# Nanobody substitutions at the interface with a Gemella HTH protein

The target was an HTH cro/C1-type domain-containing protein from Gemella.

Target sequence: MAPRNKHAKLQKRITDVCKANINFAILMGMSNVTLVKKLKDDGIWTTEEINKACKILQIPISEIPSYFF

Starting nanobody, numbered sequentially along the chain: EVQLVESGGGVVQPGGSLRLSCAASGSIFSIIVMAWYRQAPGKQRELVALISSSGDTGSADSVKGRFTISRVNAKDTVYLQMNSLRPEDTALYYCYMLERRGSEYYDYWGQGTLVTVSS

All structures and effects described here are computational predictions, and none has been checked by experiment.

## The CDR loops at target Leu27, Lys52 and Lys55

Trial 1 introduced V33R, G58A and L98R into the starting nanobody, and predicted binding was much weaker. Binder Val33 in CDR1 had rested against target Leu27, Leu98 in CDR3 had lain against target Lys52 and Ile56, and Gly58 in CDR2 had only grazed target Asn23. The variant could not be placed reliably on the target. Two long, positive side chains may have been a poor match for a surface of aliphatic residues and lysines, although their effects were not separated from that of G58A.

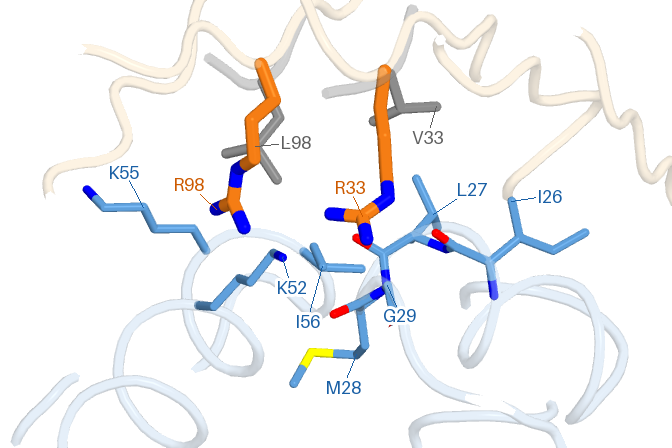
L98R and V33R overlaid on the starting pose near target Leu27, Lys52, Lys55 and Ile56, with old side chains in gray, new ones in orange and target residues in blue. The close-ups each come from a single predicted structure, whose polar contacts are dashed; the text follows the consensus of the predictions, so the two can differ.

In trial 2, I32V, S59D and D107A together were predicted to improve binding, and this variant became the current lead. Shortening binder residue 32 in CDR1 removed its faint contacts with target Leu27 and Lys52. Asp59 in CDR2 kept the backbone hydrogen bond that Ser59 had made to target Asn23, and Ala107 in CDR3 lay against target Lys55 as Asp107 had. These contacts did not explain the gain.

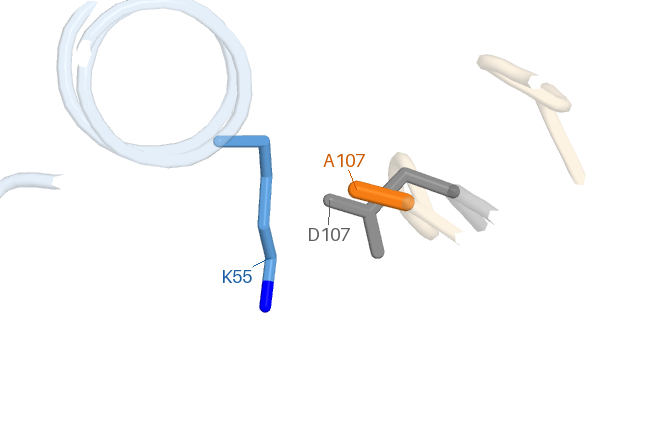
D107A beside target Lys55.

Trial 3 combined V33F, R100Y and A107D, which were expected to reduce affinity. Binder Val33 had only brushed target Leu27 in the current lead, whereas Phe33 pressed against both Leu27 and Ile56. Binder Leu98 meanwhile exchanged its contact with target Ile56 for one with Lys55. In CDR3, Asp107 formed a salt bridge with target Lys55, but Tyr100 scarcely reached target Glu48, with which Arg100 had been paired. The loss of that charge pair, or competition between Phe33 and Leu98 for Ile56, may have outweighed the added contacts.

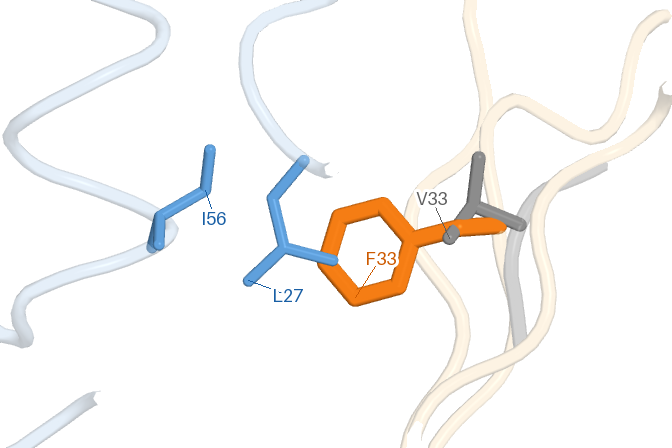
V33F with target Leu27 and Ile56.

Predicted binding was weaker with D59Q, L98E and Y105K in trial 4, and the variant's position on the target was uncertain. In the current lead, binder Tyr105 in CDR3 both lay against and hydrogen-bonded to target Glu48 and Lys52. Lysine removed that ring and put a positive charge near Lys52, while Glu98 brought a carboxylate to a site beside hydrophobic target Ile56. Either could have been costly, as could the change at binder residue 59, next to target Asn23.

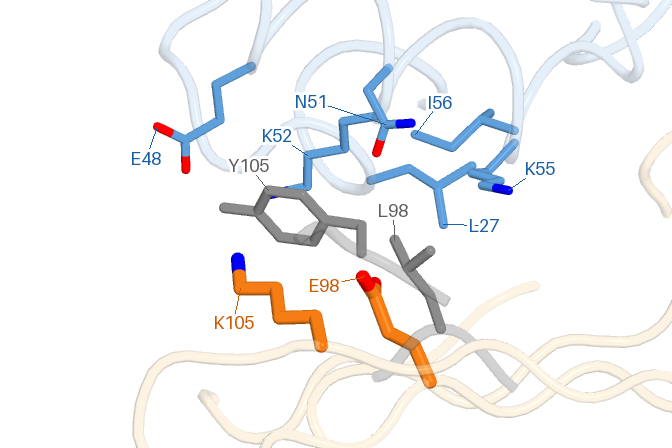
L98E and Y105K superimposed on the current lead's pose, with target Glu48, Lys52 and Ile56.

## CDR2 and the target helix bearing Asn23, Ile26 and Leu27

The substitutions in trial 5, L50F, S52R and Y105A, were predicted to impair binding severely. Binder Leu50 in CDR2 had nestled against target Asn23, Ile26 and Leu27, with Ser52 at the fringe of Ile26. Both were replaced by larger residues, and Ala105 could supply neither the ring nor the hydroxyl that tyrosine had presented to target Glu48 and Lys52. No dependable binding arrangement emerged, possibly because two parts of the interface were disturbed at once.

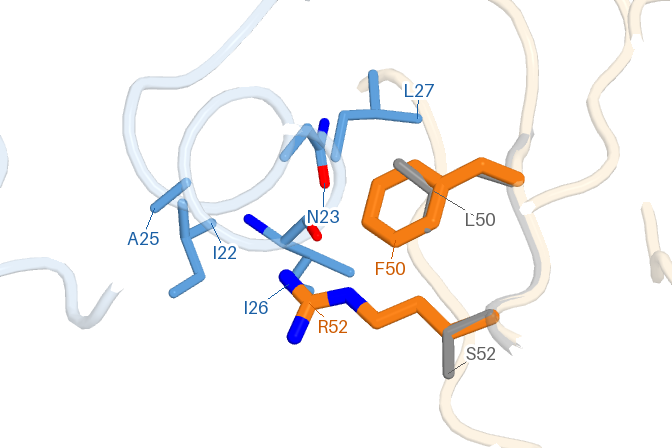
L50F and S52R overlaid on the current lead's pose beside target Asn23, Ile26 and Leu27.

Trial 6 tested L50F alone, and predicted binding was again far weaker. The snug contact of binder Leu50 with target Asn23, Ile26 and Leu27 gave way to a complex that could not be modelled with confidence. Phenylalanine is also hydrophobic, so the likely problem was the size and shape of its rigid ring. This substitution was enough by itself to produce a large loss like that in trial 5.

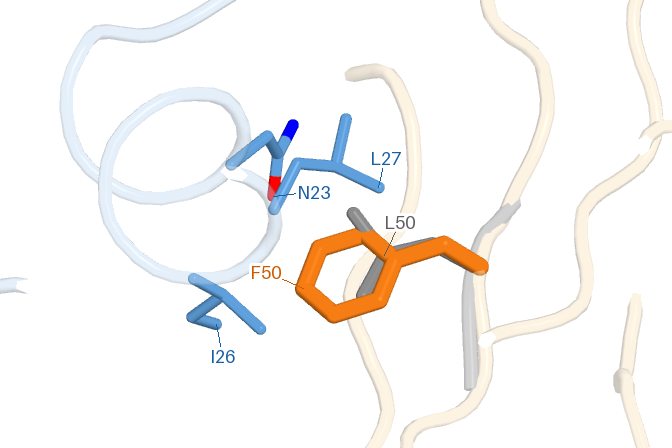
L50F superimposed on the current lead's pose, facing target Asn23, Ile26 and Leu27.

In trial 7, L50F was joined by T57L and Y96F, a set expected to reduce affinity sharply. Binder Thr57 in CDR2 had made only glancing contact with target Ile26, and Tyr96 in CDR3 had hydrogen-bonded to the backbone of target Lys55. Phe96 lacked the hydroxyl for that bond, and the variant had no well-defined pose. The added substitutions did not compensate for Phe50, and their own effects remained unknown.

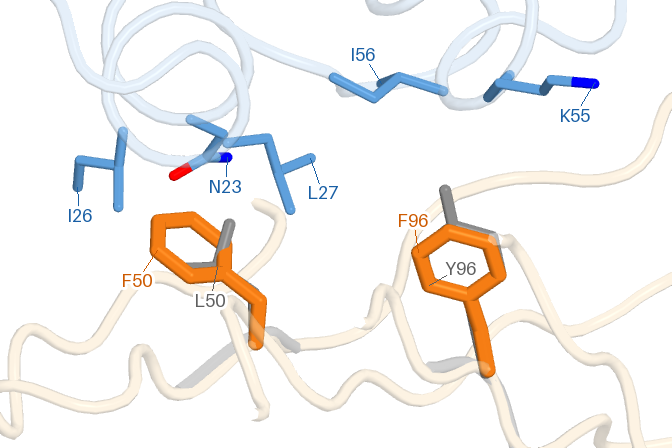
L50F and Y96F overlaid on the current lead's pose, with target Asn23, Ile26, Leu27, Lys55 and Ile56.

## CDR1 and the neighboring CDR2 and CDR3 contacts

Trial 8 made the single substitution V33T, which was expected to enhance affinity and was carried into the current lead. Threonine is about the size of valine but replaces one methyl group with a hydroxyl, and it kept the same light contact with target Leu27. Elsewhere, binder Tyr105 gained a backbone hydrogen bond to target Asn51. The benefit may therefore have been indirect, through a small adjustment of the loops.

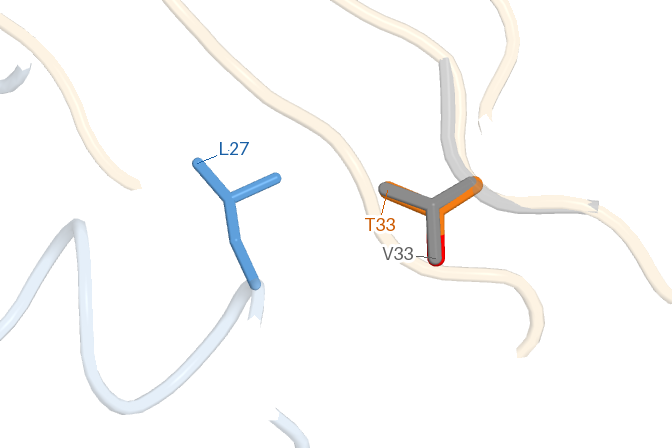
V33T next to target Leu27.

With L50I, G58D and Y105F in trial 9, predicted binding was considerably weaker, and the binder's placement became unreliable. Isoleucine branches closer to the backbone than leucine, which could have altered the fit against target Asn23, Ile26 and Leu27. Asp58 added a charged side chain where glycine had skimmed target Asn23. Phe105 retained the ring that had lain against target Glu48 and Lys52, but lacked the hydroxyl available for hydrogen bonding to Glu48. No one of these could be singled out.

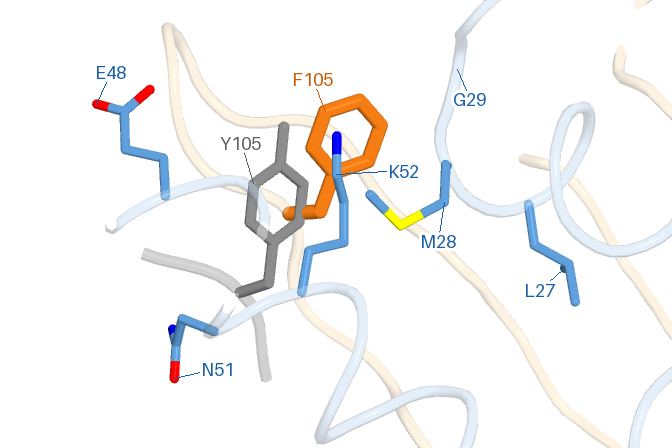
Y105F among target Glu48, Asn51 and Lys52.

The lone substitution in trial 10, V32A, was predicted to impair binding. Neither valine nor alanine at this CDR1 position made a persistent contact with the target, so the contacts offered no explanation. An effect on the shape of the loop was possible.

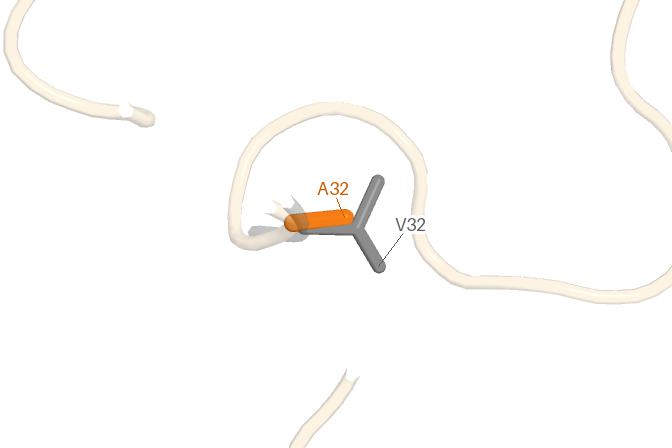
V32A, with no target residue near enough to be drawn.

Trial 11 brought together L50I, S103D and A107L, and these were expected to reduce affinity substantially. Besides reshaping the binder's contact with target Asn23, Ile26 and Leu27, they placed an aspartate where Ser103 in CDR3 had grazed the acidic target Glu48, and enlarged the residue lying against target Lys55. The resulting pose was uncertain. Charge repulsion or crowding may have contributed, but the shared L50I in trials 9 and 11 suggested that even an isomer of leucine fitted poorly.

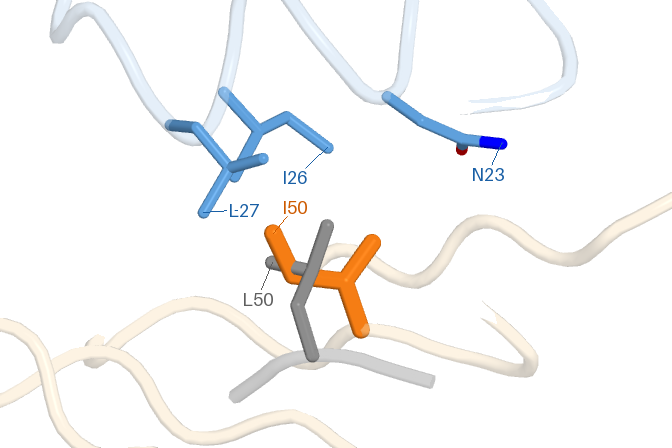
L50I with target Asn23, Ile26 and Leu27.

For D59N, L98F and Y105W in trial 12, predicted binding was much weaker. Binder Leu98 and Tyr105 had both contacted target Lys52, with Leu98 also reaching Ile56 and Tyr105 reaching Glu48 and Asn51. Enlarging both could have crowded this shared surface, while Asn59 removed a negative charge near target Asn23. No trustworthy pose was obtained in which to examine either possibility.

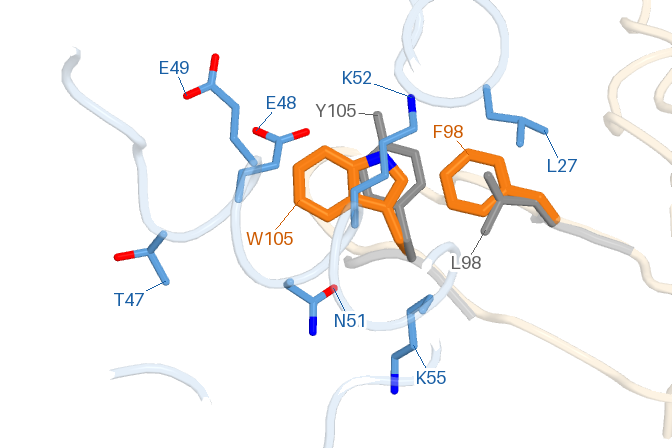
Y105W and L98F superimposed on the current lead's pose near target Glu48, Asn51, Lys52 and Lys55.

Trial 13 combined F29S, V32A and A107D, which were predicted to improve binding, and all three entered the current lead. Binder residues 29 and 32 in CDR1 had no lasting target contact before or after. The restored Asp107 lay against target Lys55, a suitable pairing of charges, although no salt bridge was seen this time. Binder framework residue Leu47 gained contact with target Leu27, while the hydrogen bonds from binder Tyr96 to target Lys55 and from binder Tyr105 to target Asn51 were lost. Because V32A alone had been unfavorable, the gain presumably came from the other substitutions or from the combination.

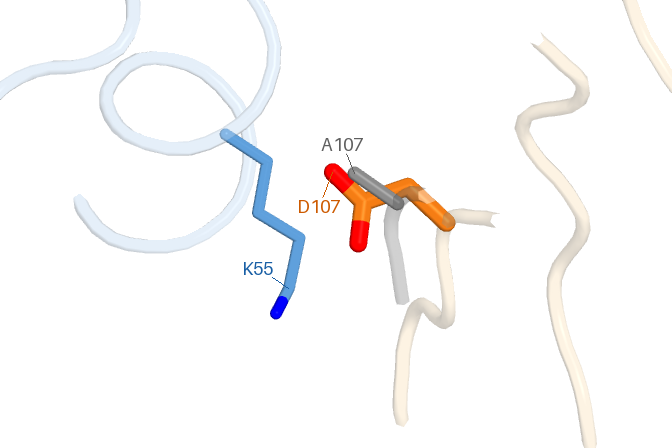
A107D alongside target Lys55.

## The binder segment facing target Asn23

In trial 14, L50K, D59G and Y105R were predicted to impair binding greatly, and they left the binding mode unresolved. Lys50 put a charge where leucine had met hydrophobic target Ile26 and Leu27. Binder Tyr105 had lain against target Lys52 and hydrogen-bonded to it, so arginine there risked repulsion. Gly59 may also have loosened the stretch of backbone that bonded to target Asn23.

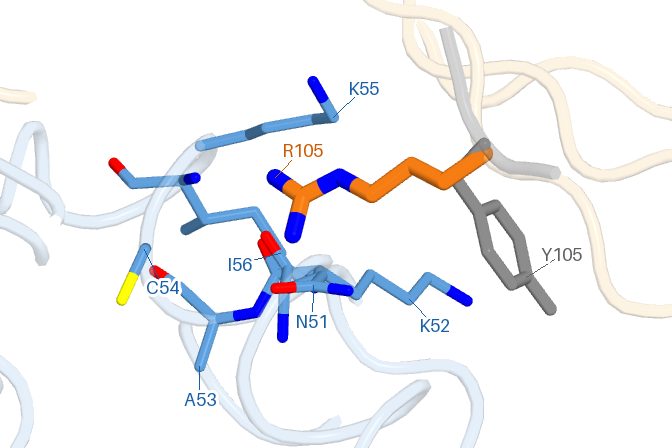
Y105R overlaid on the current lead's pose near target Asn51, Lys52 and Lys55.

Trial 15 changed only D59H, and predicted binding was weaker. Binder His59 preserved the backbone hydrogen bond to target Asn23, so that bond did not account for the difference. The larger ring, or the loss of a negative charge against this lysine-rich target, may have been responsible.

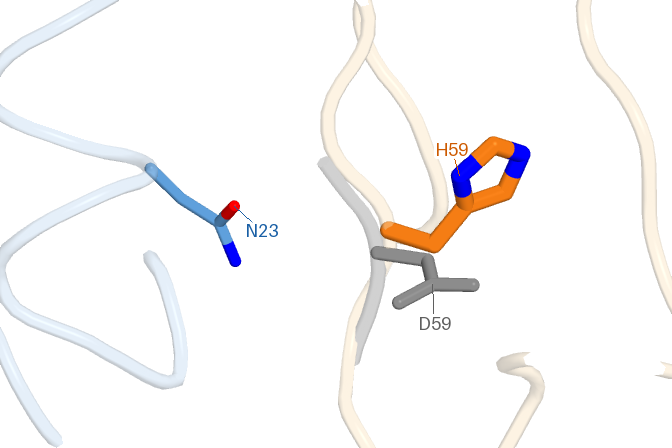
D59H beside target Asn23.

The CDR2 substitutions S54N, G58V and D59S in trial 16 were expected to reduce affinity markedly, and the variant could not be positioned with confidence. Binder Ser54 had made no steady contact, and serine at position 59 had supported the bond to target Asn23 in the starting design. G58V was therefore a plausible cause, since it put a branched side chain right beside Asn23, but it was not tested alone.

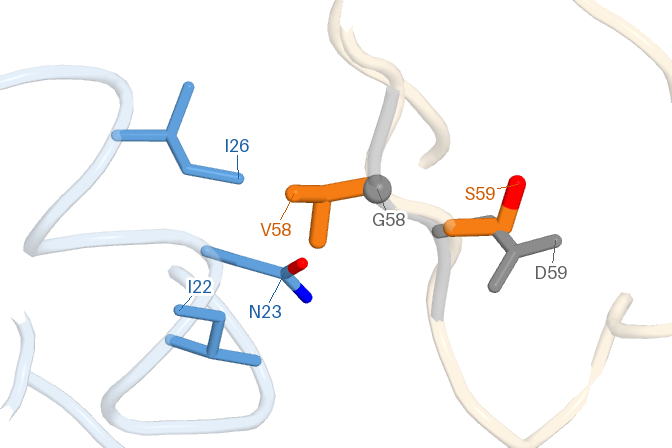
G58V and D59S superimposed on the current lead's pose, with target Ile22, Asn23 and Ile26.

## The complete interface

The best design overall came from trial 13 and differed from the start by F29S, I32A, V33T and S59D. Its predicted binding was far stronger than that of the starting nanobody, and its interface was modelled with confidence.

Final nanobody: EVQLVESGGGVVQPGGSLRLSCAASGSISSIATMAWYRQAPGKQRELVALISSSGDTGDADSVKGRFTISRVNAKDTVYLQMNSLRPEDTALYYCYMLERRGSEYYDYWGQGTLVTVSS

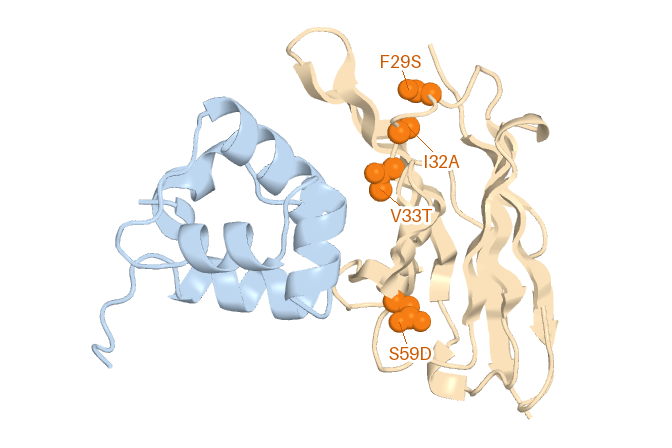
The whole final complex, with the target in pale blue, the binder in pale orange and side chains that differ from the start as orange spheres.

## What the target wants from a binder

The predictions favored leucine at binder position 50, against target Asn23, Ile26 and Leu27. In CDR3 they favored Leu98 against target Lys52 and Ile56, Tyr105 contacting and hydrogen-bonding to Lys52, and a positive Arg100 paired with Glu48, although these three were only ever changed alongside other residues. Position 107 accommodated alanine or aspartate beside target Lys55. Threonine was preferred to valine at position 33, and aspartate to histidine at position 59, whose backbone bonded to target Asn23.

The unaltered framework carried much of the remaining interface. Binder Glu46 formed a salt bridge with target Lys19, which Ala60 also contacted. Binder Leu47 made a backbone-to-backbone hydrogen bond with target Val17 and lay against Cys18, Asn23 and Leu27. Binder Tyr37 hydrogen-bonded to the backbone of target Ile56, Gln44 met target Val17, and Arg45 and Trp109 met target Gln58.

The predictions argued most directly against phenylalanine at binder position 50. On evidence from combined substitutions, they also disfavored isoleucine or lysine there, bulky or charged replacements at 33 and 98, any tested replacement of Tyr105, and added side chains at Gly58. Overall, they favored retaining the close-fitting central residues and making modest changes around them.